The target is a translation elongation factor EFTu-like domain-containing protein from the Patescibacteria group.

Target sequence: MVEKKETTPGEEIGKVIHYFGKAMVAVVRLTGNLAVGDTVKIMRDEEEREEKVESMQVDHQPVESGKAGDEVAIKVSSPTKEGAVVYKIA

Starting nanobody, numbered sequentially along the chain: QVQLVESGGGLVRPGGSLRLSCAASGSTDDIAIMGWYRQAPGKQRELVARITIVGRTRYADSVKGRFTISRDNAKNAVYLQMNSLKPEDTAVYYCNAAKAGDRGIQYWGQGTQVTVSS

The predicted pose of the binder on its target:
Amino acid sequence: MVEKKETTPGEEIGKVIHYFGKAMVAVVRLTGNLAVGDTVKIMRDEEEREEKVESMQVDHQPVESGKAGDEVAIKVSSPTKEGAVVYKIA
Amino acid sequence: QVQLVESGGGLVRPGGSLRLSCAASGSTDDIAIMGWYRQAPGKQRELVARITIVGRTRYADSVKGRFTISRDNAKNAVYLQMNSLKPEDTAVYYCNAAKAGDRGIQYWGQGTQVTVSS
């Protein structure tokens, strides 16, 4: 569906595929590049929030960046729903 | 604290099959990766297979096409289907688990013996 691309906050770079509730870690399947230090917006339904990527893991190992096809784990500040779309904004 | 208990090891002839099971108990929230390692006498422990919470798998080259790892997230259990077994697969097989988070804490089972001999 092509609607309101001007309202997206930036480049879509992934989708949340799992959330670890006690650790507050979201697993994101990447479709674009993401690096430590980037800021993302995570959007689902009418909910949205910004998260700064302060650390990333791939296969349980710390990394500084991830690319399309990677499943990256990032810390988040509040519960994050599976299916949320992740946009890179800075 | 996570406890891992393996089962399913045994003696089998070359070409045979075994299925290993491992169940996690205790503080099992947020287990991100489960897997199997093995150690033959006089050798270092080596990765056999591992699987993430979302089903992504990785296999040692020596077992690709013969072994299949699977995971039941509701039971916090991991399984290893071992087909076309060879004498070189003889080892103690250890279940392994790691939780999500900043620290790389890993948990290990006590191991189950697999012996492949004619």

Every structure here is a computed model, so read each effect on binding as a prediction rather than a measurement.

## Mutant 1: A100T+G101Y

Two replacements in CDR3, A100T+G101Y, are predicted to boost binding. Threonine keeps alanine's contact with target F20 and adds V25. Glycine offered only a backbone hydrogen bond to target Q57, whereas tyrosine packs against V25, Q57, A73 and K75 and hydrogen-bonds to S55 and the backbones of S55 and A73. Filling this surface probably outweighs binder D30's lost hydrogen bond to the target K22 backbone. This becomes our baseline.

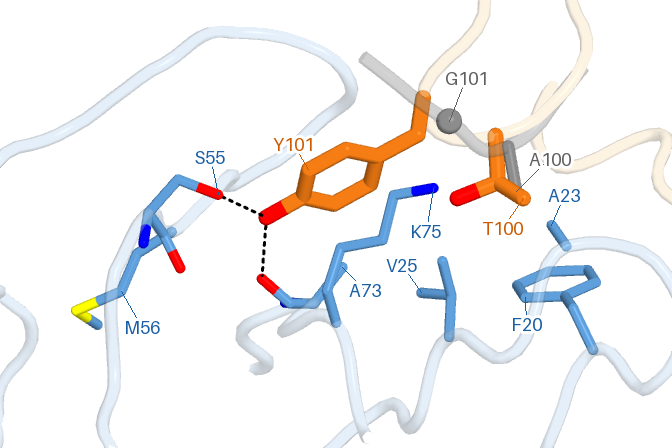
A100T+G101Y near target F20, V25, S55, A73 and K75, with old side chains gray, new ones orange and target residues blue. Each close-up shows one of several predicted models, with close polar atoms joined by dashes; the discussion ignores those that don't recur across predictions.

## Mutant 2: I33V+R56I

I33V+R56I scores far below the baseline. In CDR1, I33 rested against target H60. In CDR2, R56 made a salt bridge with target E71 and a hydrogen bond to the G69 backbone, and isoleucine's side chain can supply neither. The mutant has no reliable pose, so that explanation is tentative.

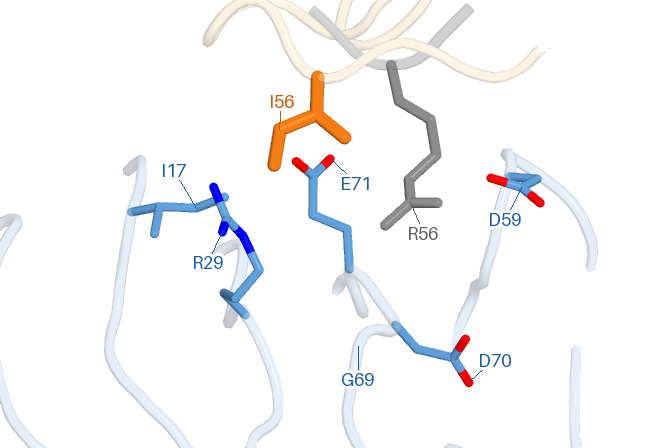
R56I beside target D59, G69 and E71.

## Mutant 3: T100A+Y101F

With T100A+Y101F, we see a predicted loss. Alanine gives up target V25. Phenylalanine packs over much the same surface as tyrosine but, lacking the hydroxyl, loses the hydrogen bonds to target S55 and A73. Small gains elsewhere, including binder R103 against target P62, apparently fail to compensate.

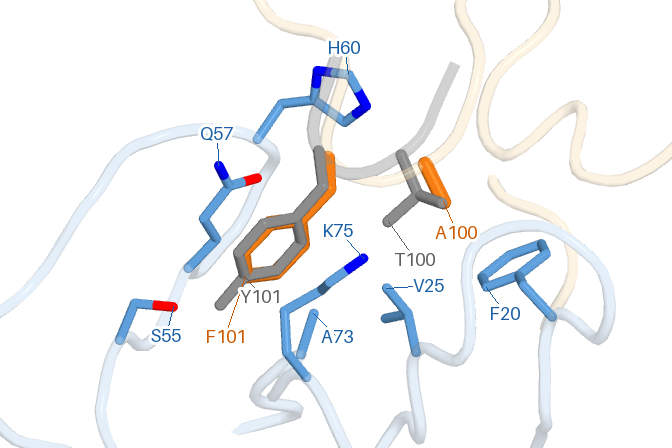
T100A+Y101F among target F20, V25, S55 and A73.

## Mutant 4: A32G+Y101F

A32G+Y101F is predicted to diminish binding. Position 101 again loses its hydrogen bonds. In CDR1, glycine only grazes target F20, where alanine's methyl group packed, and binder D30 also stops packing there. Either replacement could be responsible.

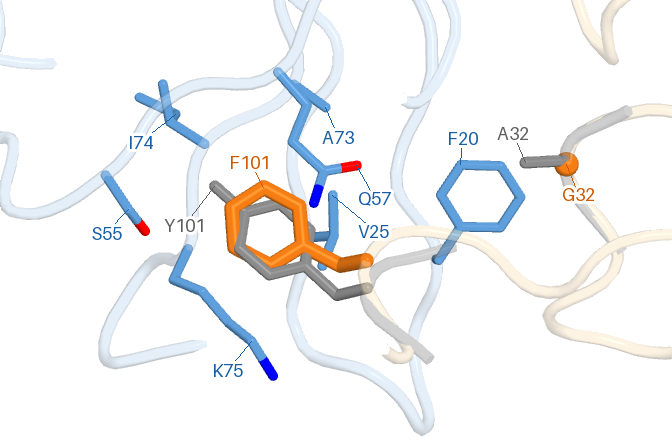
A32G+Y101F with target F20, S55, Q57 and A73.

## Mutant 5: Y101G+R103L

A large predicted loss follows Y101G+R103L, and the model cannot place the binder with confidence. R103 had no stable contact with the target, so the likelier cause is removing the tyrosine, with its broad packing and hydrogen bonds.

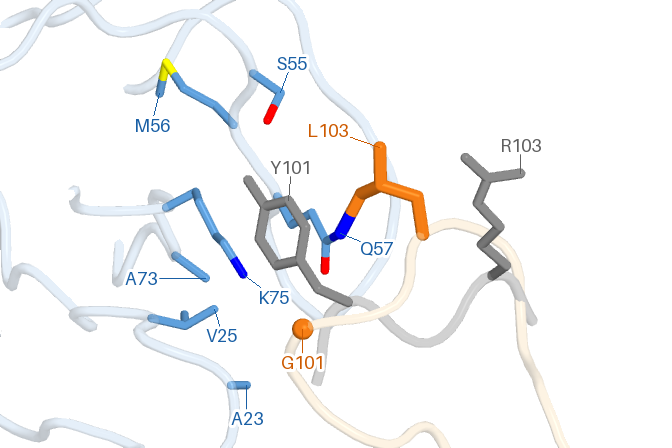
Y101G+R103L near target V25, S55, Q57 and K75.

## Mutant 6: D30E+K99G

D30E+K99G scores below the baseline, with an uncertain pose. Binder D30 packed against target F20, K22 and A23 and hydrogen-bonded to the A23 backbone. Glutamate keeps the charge but may be too long for that fit. K99 only brushed target H60, though glycine there could loosen CDR3.

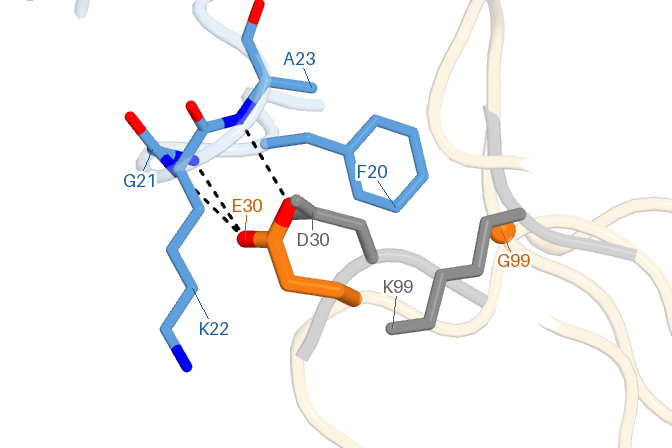
D30E+K99G by target F20, G21, K22 and A23.

## Mutant 7: D30L+I31N

The CDR1 pair D30L+I31N is predicted to be severely damaging. No dependable pose emerges. Leucine puts a hydrocarbon where aspartate met the target backbone at A23, plausibly a poor match. I31 hardly reached target F20, but asparagine might alter the loop's shape.

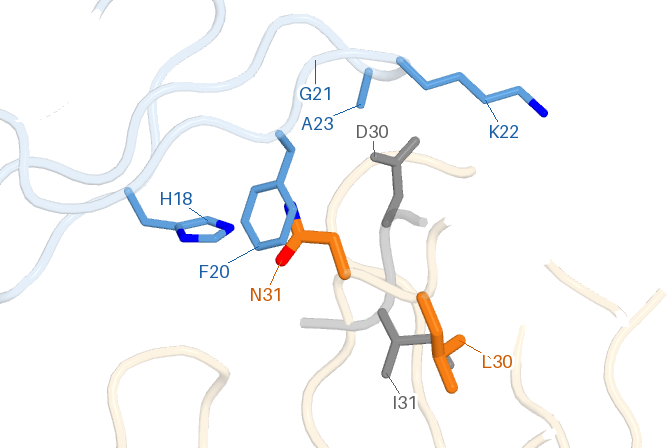
D30L+I31N laid onto the baseline pose, near target F20, K22 and A23.

## Mutant 8: I53L+G104A

I53L+G104A brings a steep predicted loss and an unresolved pose. In CDR2, I53 lay against target H18 and F20, and leucine's different branching may fit those rings poorly. G104 had only a glancing contact with target H60, but alanine could restrict the CDR3 backbone.

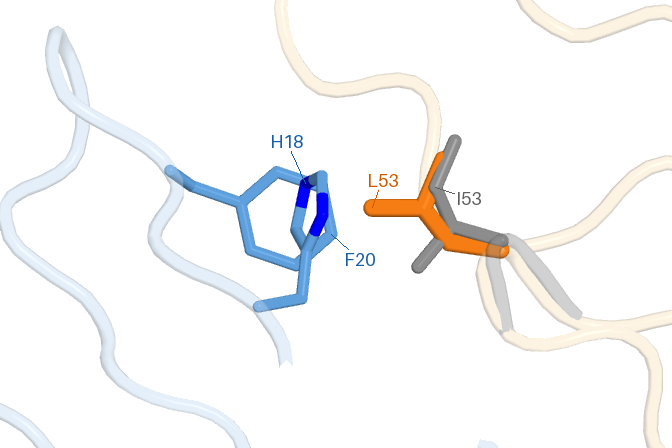
I53L laid onto the baseline pose, beside target H18 and F20.

## Mutant 9: R50Y+I53T

In CDR2, R50Y+I53T is predicted to diminish binding sharply. R50 hydrogen-bonded to the backbone of target D59, which the shorter tyrosine may not reach. Threonine keeps isoleucine's branching but offers target H18 and F20 less nonpolar surface. Without a trustworthy pose, both ideas remain guesses.

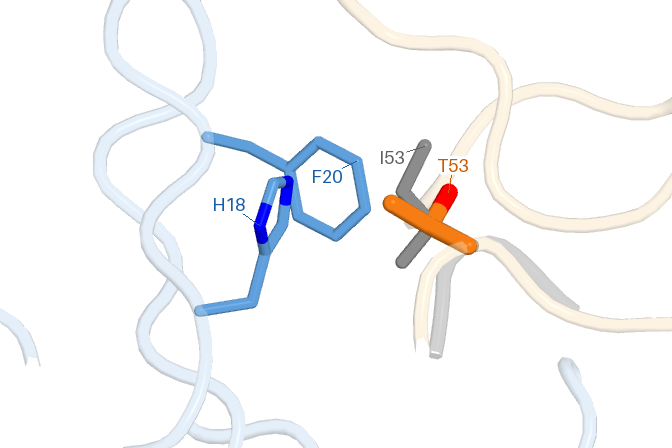
I53T next to target H18 and F20.

## Mutant 10: I33S+Q106G

I33S+Q106G is predicted to be strongly advantageous. Where isoleucine simply packed against target H60, serine hydrogen-bonds to it, suggesting that this histidine suits a small polar partner. Position 106 has no lasting target contact before or after, though glycine could help indirectly. Binder R50's hydrogen bond to target D59 disappears, so it seems dispensable. We carry both replacements forward.

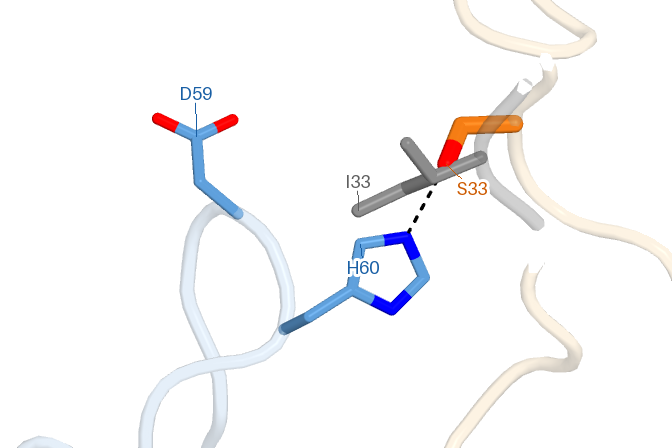
I33S with target D59 and H60.

## Mutant 11: D30I+Y101L

D30I+Y101L scores far below the new baseline and yields no convincing pose. Both replacements put aliphatic side chains at hydrogen-bonding positions, facing target A23 in one case and S55 and A73 in the other. Leucine also lacks the flat ring that spread across target V25, Q57 and K75.

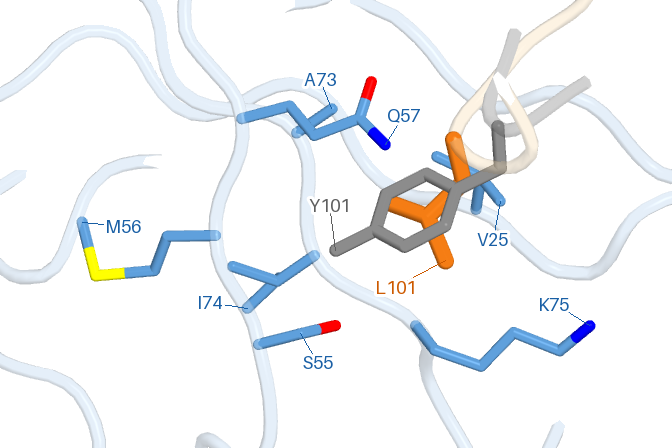
Y101L amid target V25, S55, Q57, A73 and K75.

## Mutant 12: T100A+Y101G

For T100A+Y101G, the predicted loss is large and the pose unreliable. This undoes mutant 1, removing the side chains that covered target V25 and bonded to S55 and A73. The replacements at 33 and 106 apparently cannot make up for them.

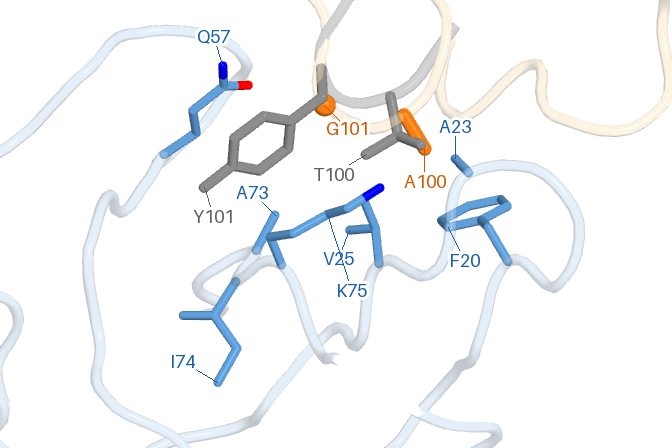
T100A+Y101G near target F20, V25, Q57 and A73.

## Mutant 13: D30N+A98H

D30N+A98H is predicted to be damaging. Asparagine, nearly aspartate's shape but uncharged, keeps target F20 while losing K22, A23 and the backbone hydrogen bond. Perhaps negative charge helps hold CDR1 near that lysine. In CDR3, histidine packs against target H60, as alanine did.

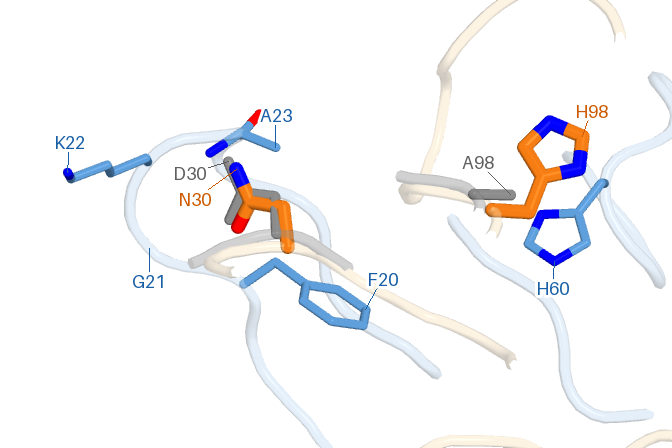
D30N+A98H with target F20, K22, A23 and H60.

## Mutant 14: D30Y+Y101E

We get a heavy predicted loss from D30Y+Y101E, with no well-defined pose. Tyrosine may be too bulky for aspartate's place beside target K22 and A23. Glutamate at 101 trades a ring for a charge, probably unwelcome against nonpolar target V25 and A73.

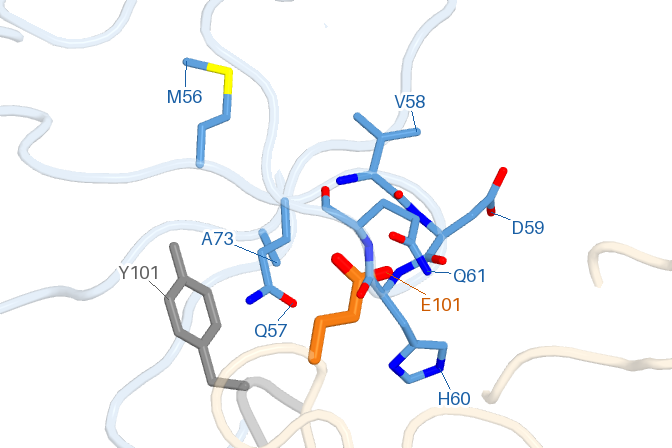
Y101E laid onto the baseline pose, near target M56, Q57 and A73.

## Mutant 15: D29S+V54A

D29S+V54A scores below the baseline. In CDR1, both aspartate and serine only skim target F20 and K22, although a charge near the lysine is removed. The clearer change is in CDR2, where valine packed against target I17 and H18 and the smaller alanine retains only I17.

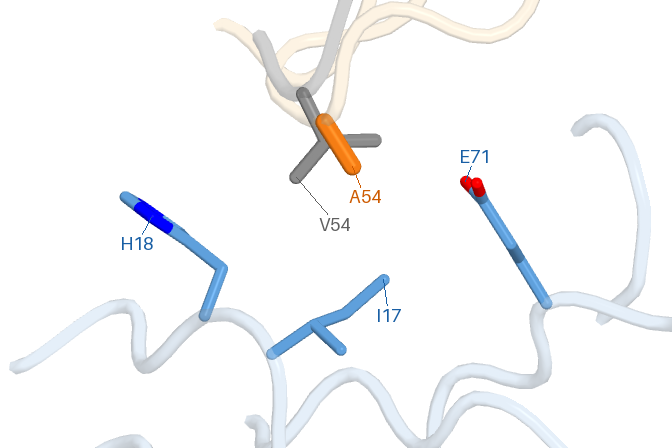
V54A beside target I17 and H18.

## Mutant 16: I31M+T100W

I31M+T100W is predicted to be highly damaging. Position 31 stays marginal to target F20. Tryptophan keeps F20 and V25 and adds target V27, Q57, D59, H60 and A73, and binder Y101 gains contacts too. However, binder D30 stops packing on target A23, and binder R56 loses a salt bridge to target D59. The bulky ring may be displacing its neighbors, so more contact need not mean a better fit.

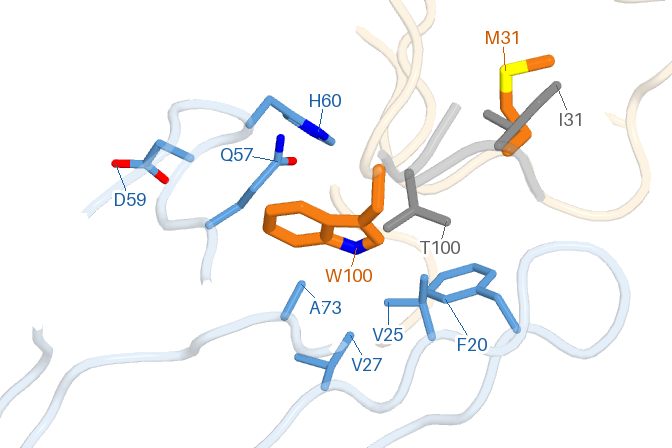
I31M+T100W among target F20, V25, V27, Q57 and H60.

## Mutant 17: R56M+R58P

R56M+R58P is predicted to diminish binding greatly, leaving the pose in doubt. Methionine cannot reproduce R56's salt bridges with target D59 and E71. R58 scarcely met target D59, but proline removes another positive charge and may distort the CDR2 backbone.

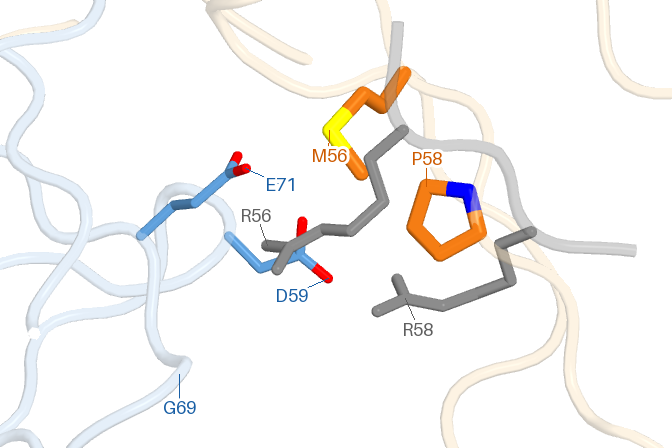
R56M+R58P near target D59, G69 and E71.

## Mutant 18: A98R+I105T

In CDR3, A98R+I105T gives a predicted gain. Arginine packs against target H60, as alanine did, and neither residue at 105 makes persistent contact with the target. The contacts do not explain the improvement. Both replacements join the baseline.

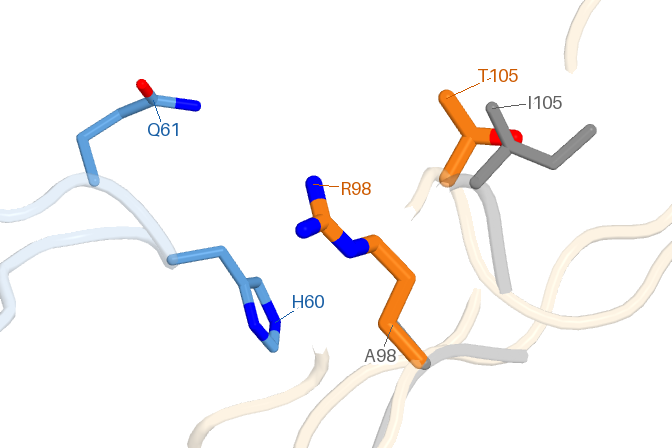
A98R+I105T by target H60 and Q61.

## Mutant 19: R98K+Y101F

R98K+Y101F scores below this baseline. Lysine preserves both the positive charge and the packing against target H60. Phenylalanine extends its packing to target S55 and M56 but loses the hydrogen bonds to S55 and A73, again pointing to tyrosine's hydroxyl.

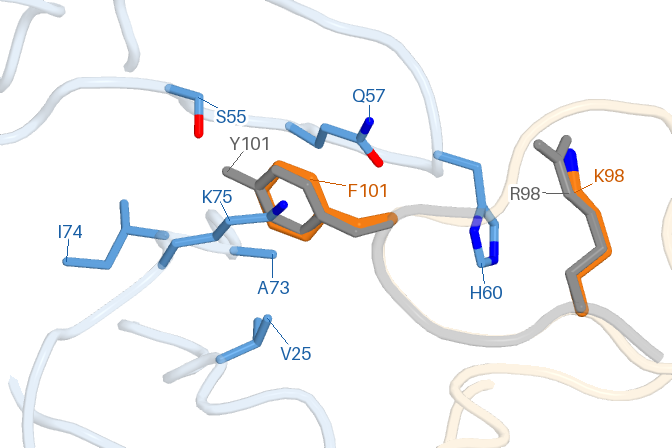
R98K+Y101F with target S55, Q57, H60 and A73.

## What the predictions favor

The best design is mutant 18, which carries I33S+A98R+A100T+G101Y+I105T+Q106G. It scores far above the start, with a confidently modeled interface.

Final sequence: QVQLVESGGGLVRPGGSLRLSCAASGSTDDIASMGWYRQAPGKQRELVARITIVGRTRYADSVKGRFTISRDNAKNAVYLQMNSLKPEDTAVYYCNARKTYDRGTGYWGQGTQVTVSS

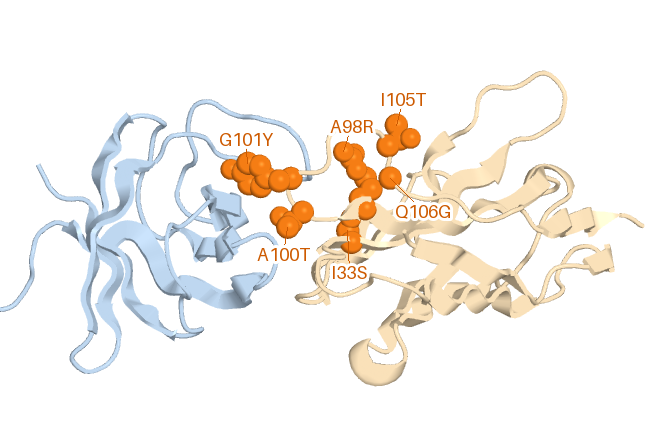
The final complex, with the target pale blue, the binder pale orange and side chains that differ from the start as orange spheres.

Because replacements came in pairs, each positional preference is an inference. The predictions most consistently favor tyrosine at binder position 101, with a ring to cover target V25, Q57, A73, I74 and K75 and a hydroxyl for hydrogen bonds around S55. Beside it, they favor a modest threonine at 100 against target F20 and V25.

At the target's F20 to A23 stretch, they favor binder D30, short and acidic, supported by A32 against F20 and D29, which forms a salt bridge with K22 in the final model. The target patch of I17, H18 and F20 suits the branched, nonpolar binder residues I53 and V54. Target H60 suits a small hydrogen-bonding serine at 33, with R98 packed alongside. Keeping binder R56 near the target's acidic D59 and E71 also looks prudent, although its salt bridges are not among the final model's firm contacts.

The predictions argue against removing the ring or hydroxyl at 101, crowding position 100, lengthening or neutralizing D30, and trimming the side chains that meet target H18 and F20.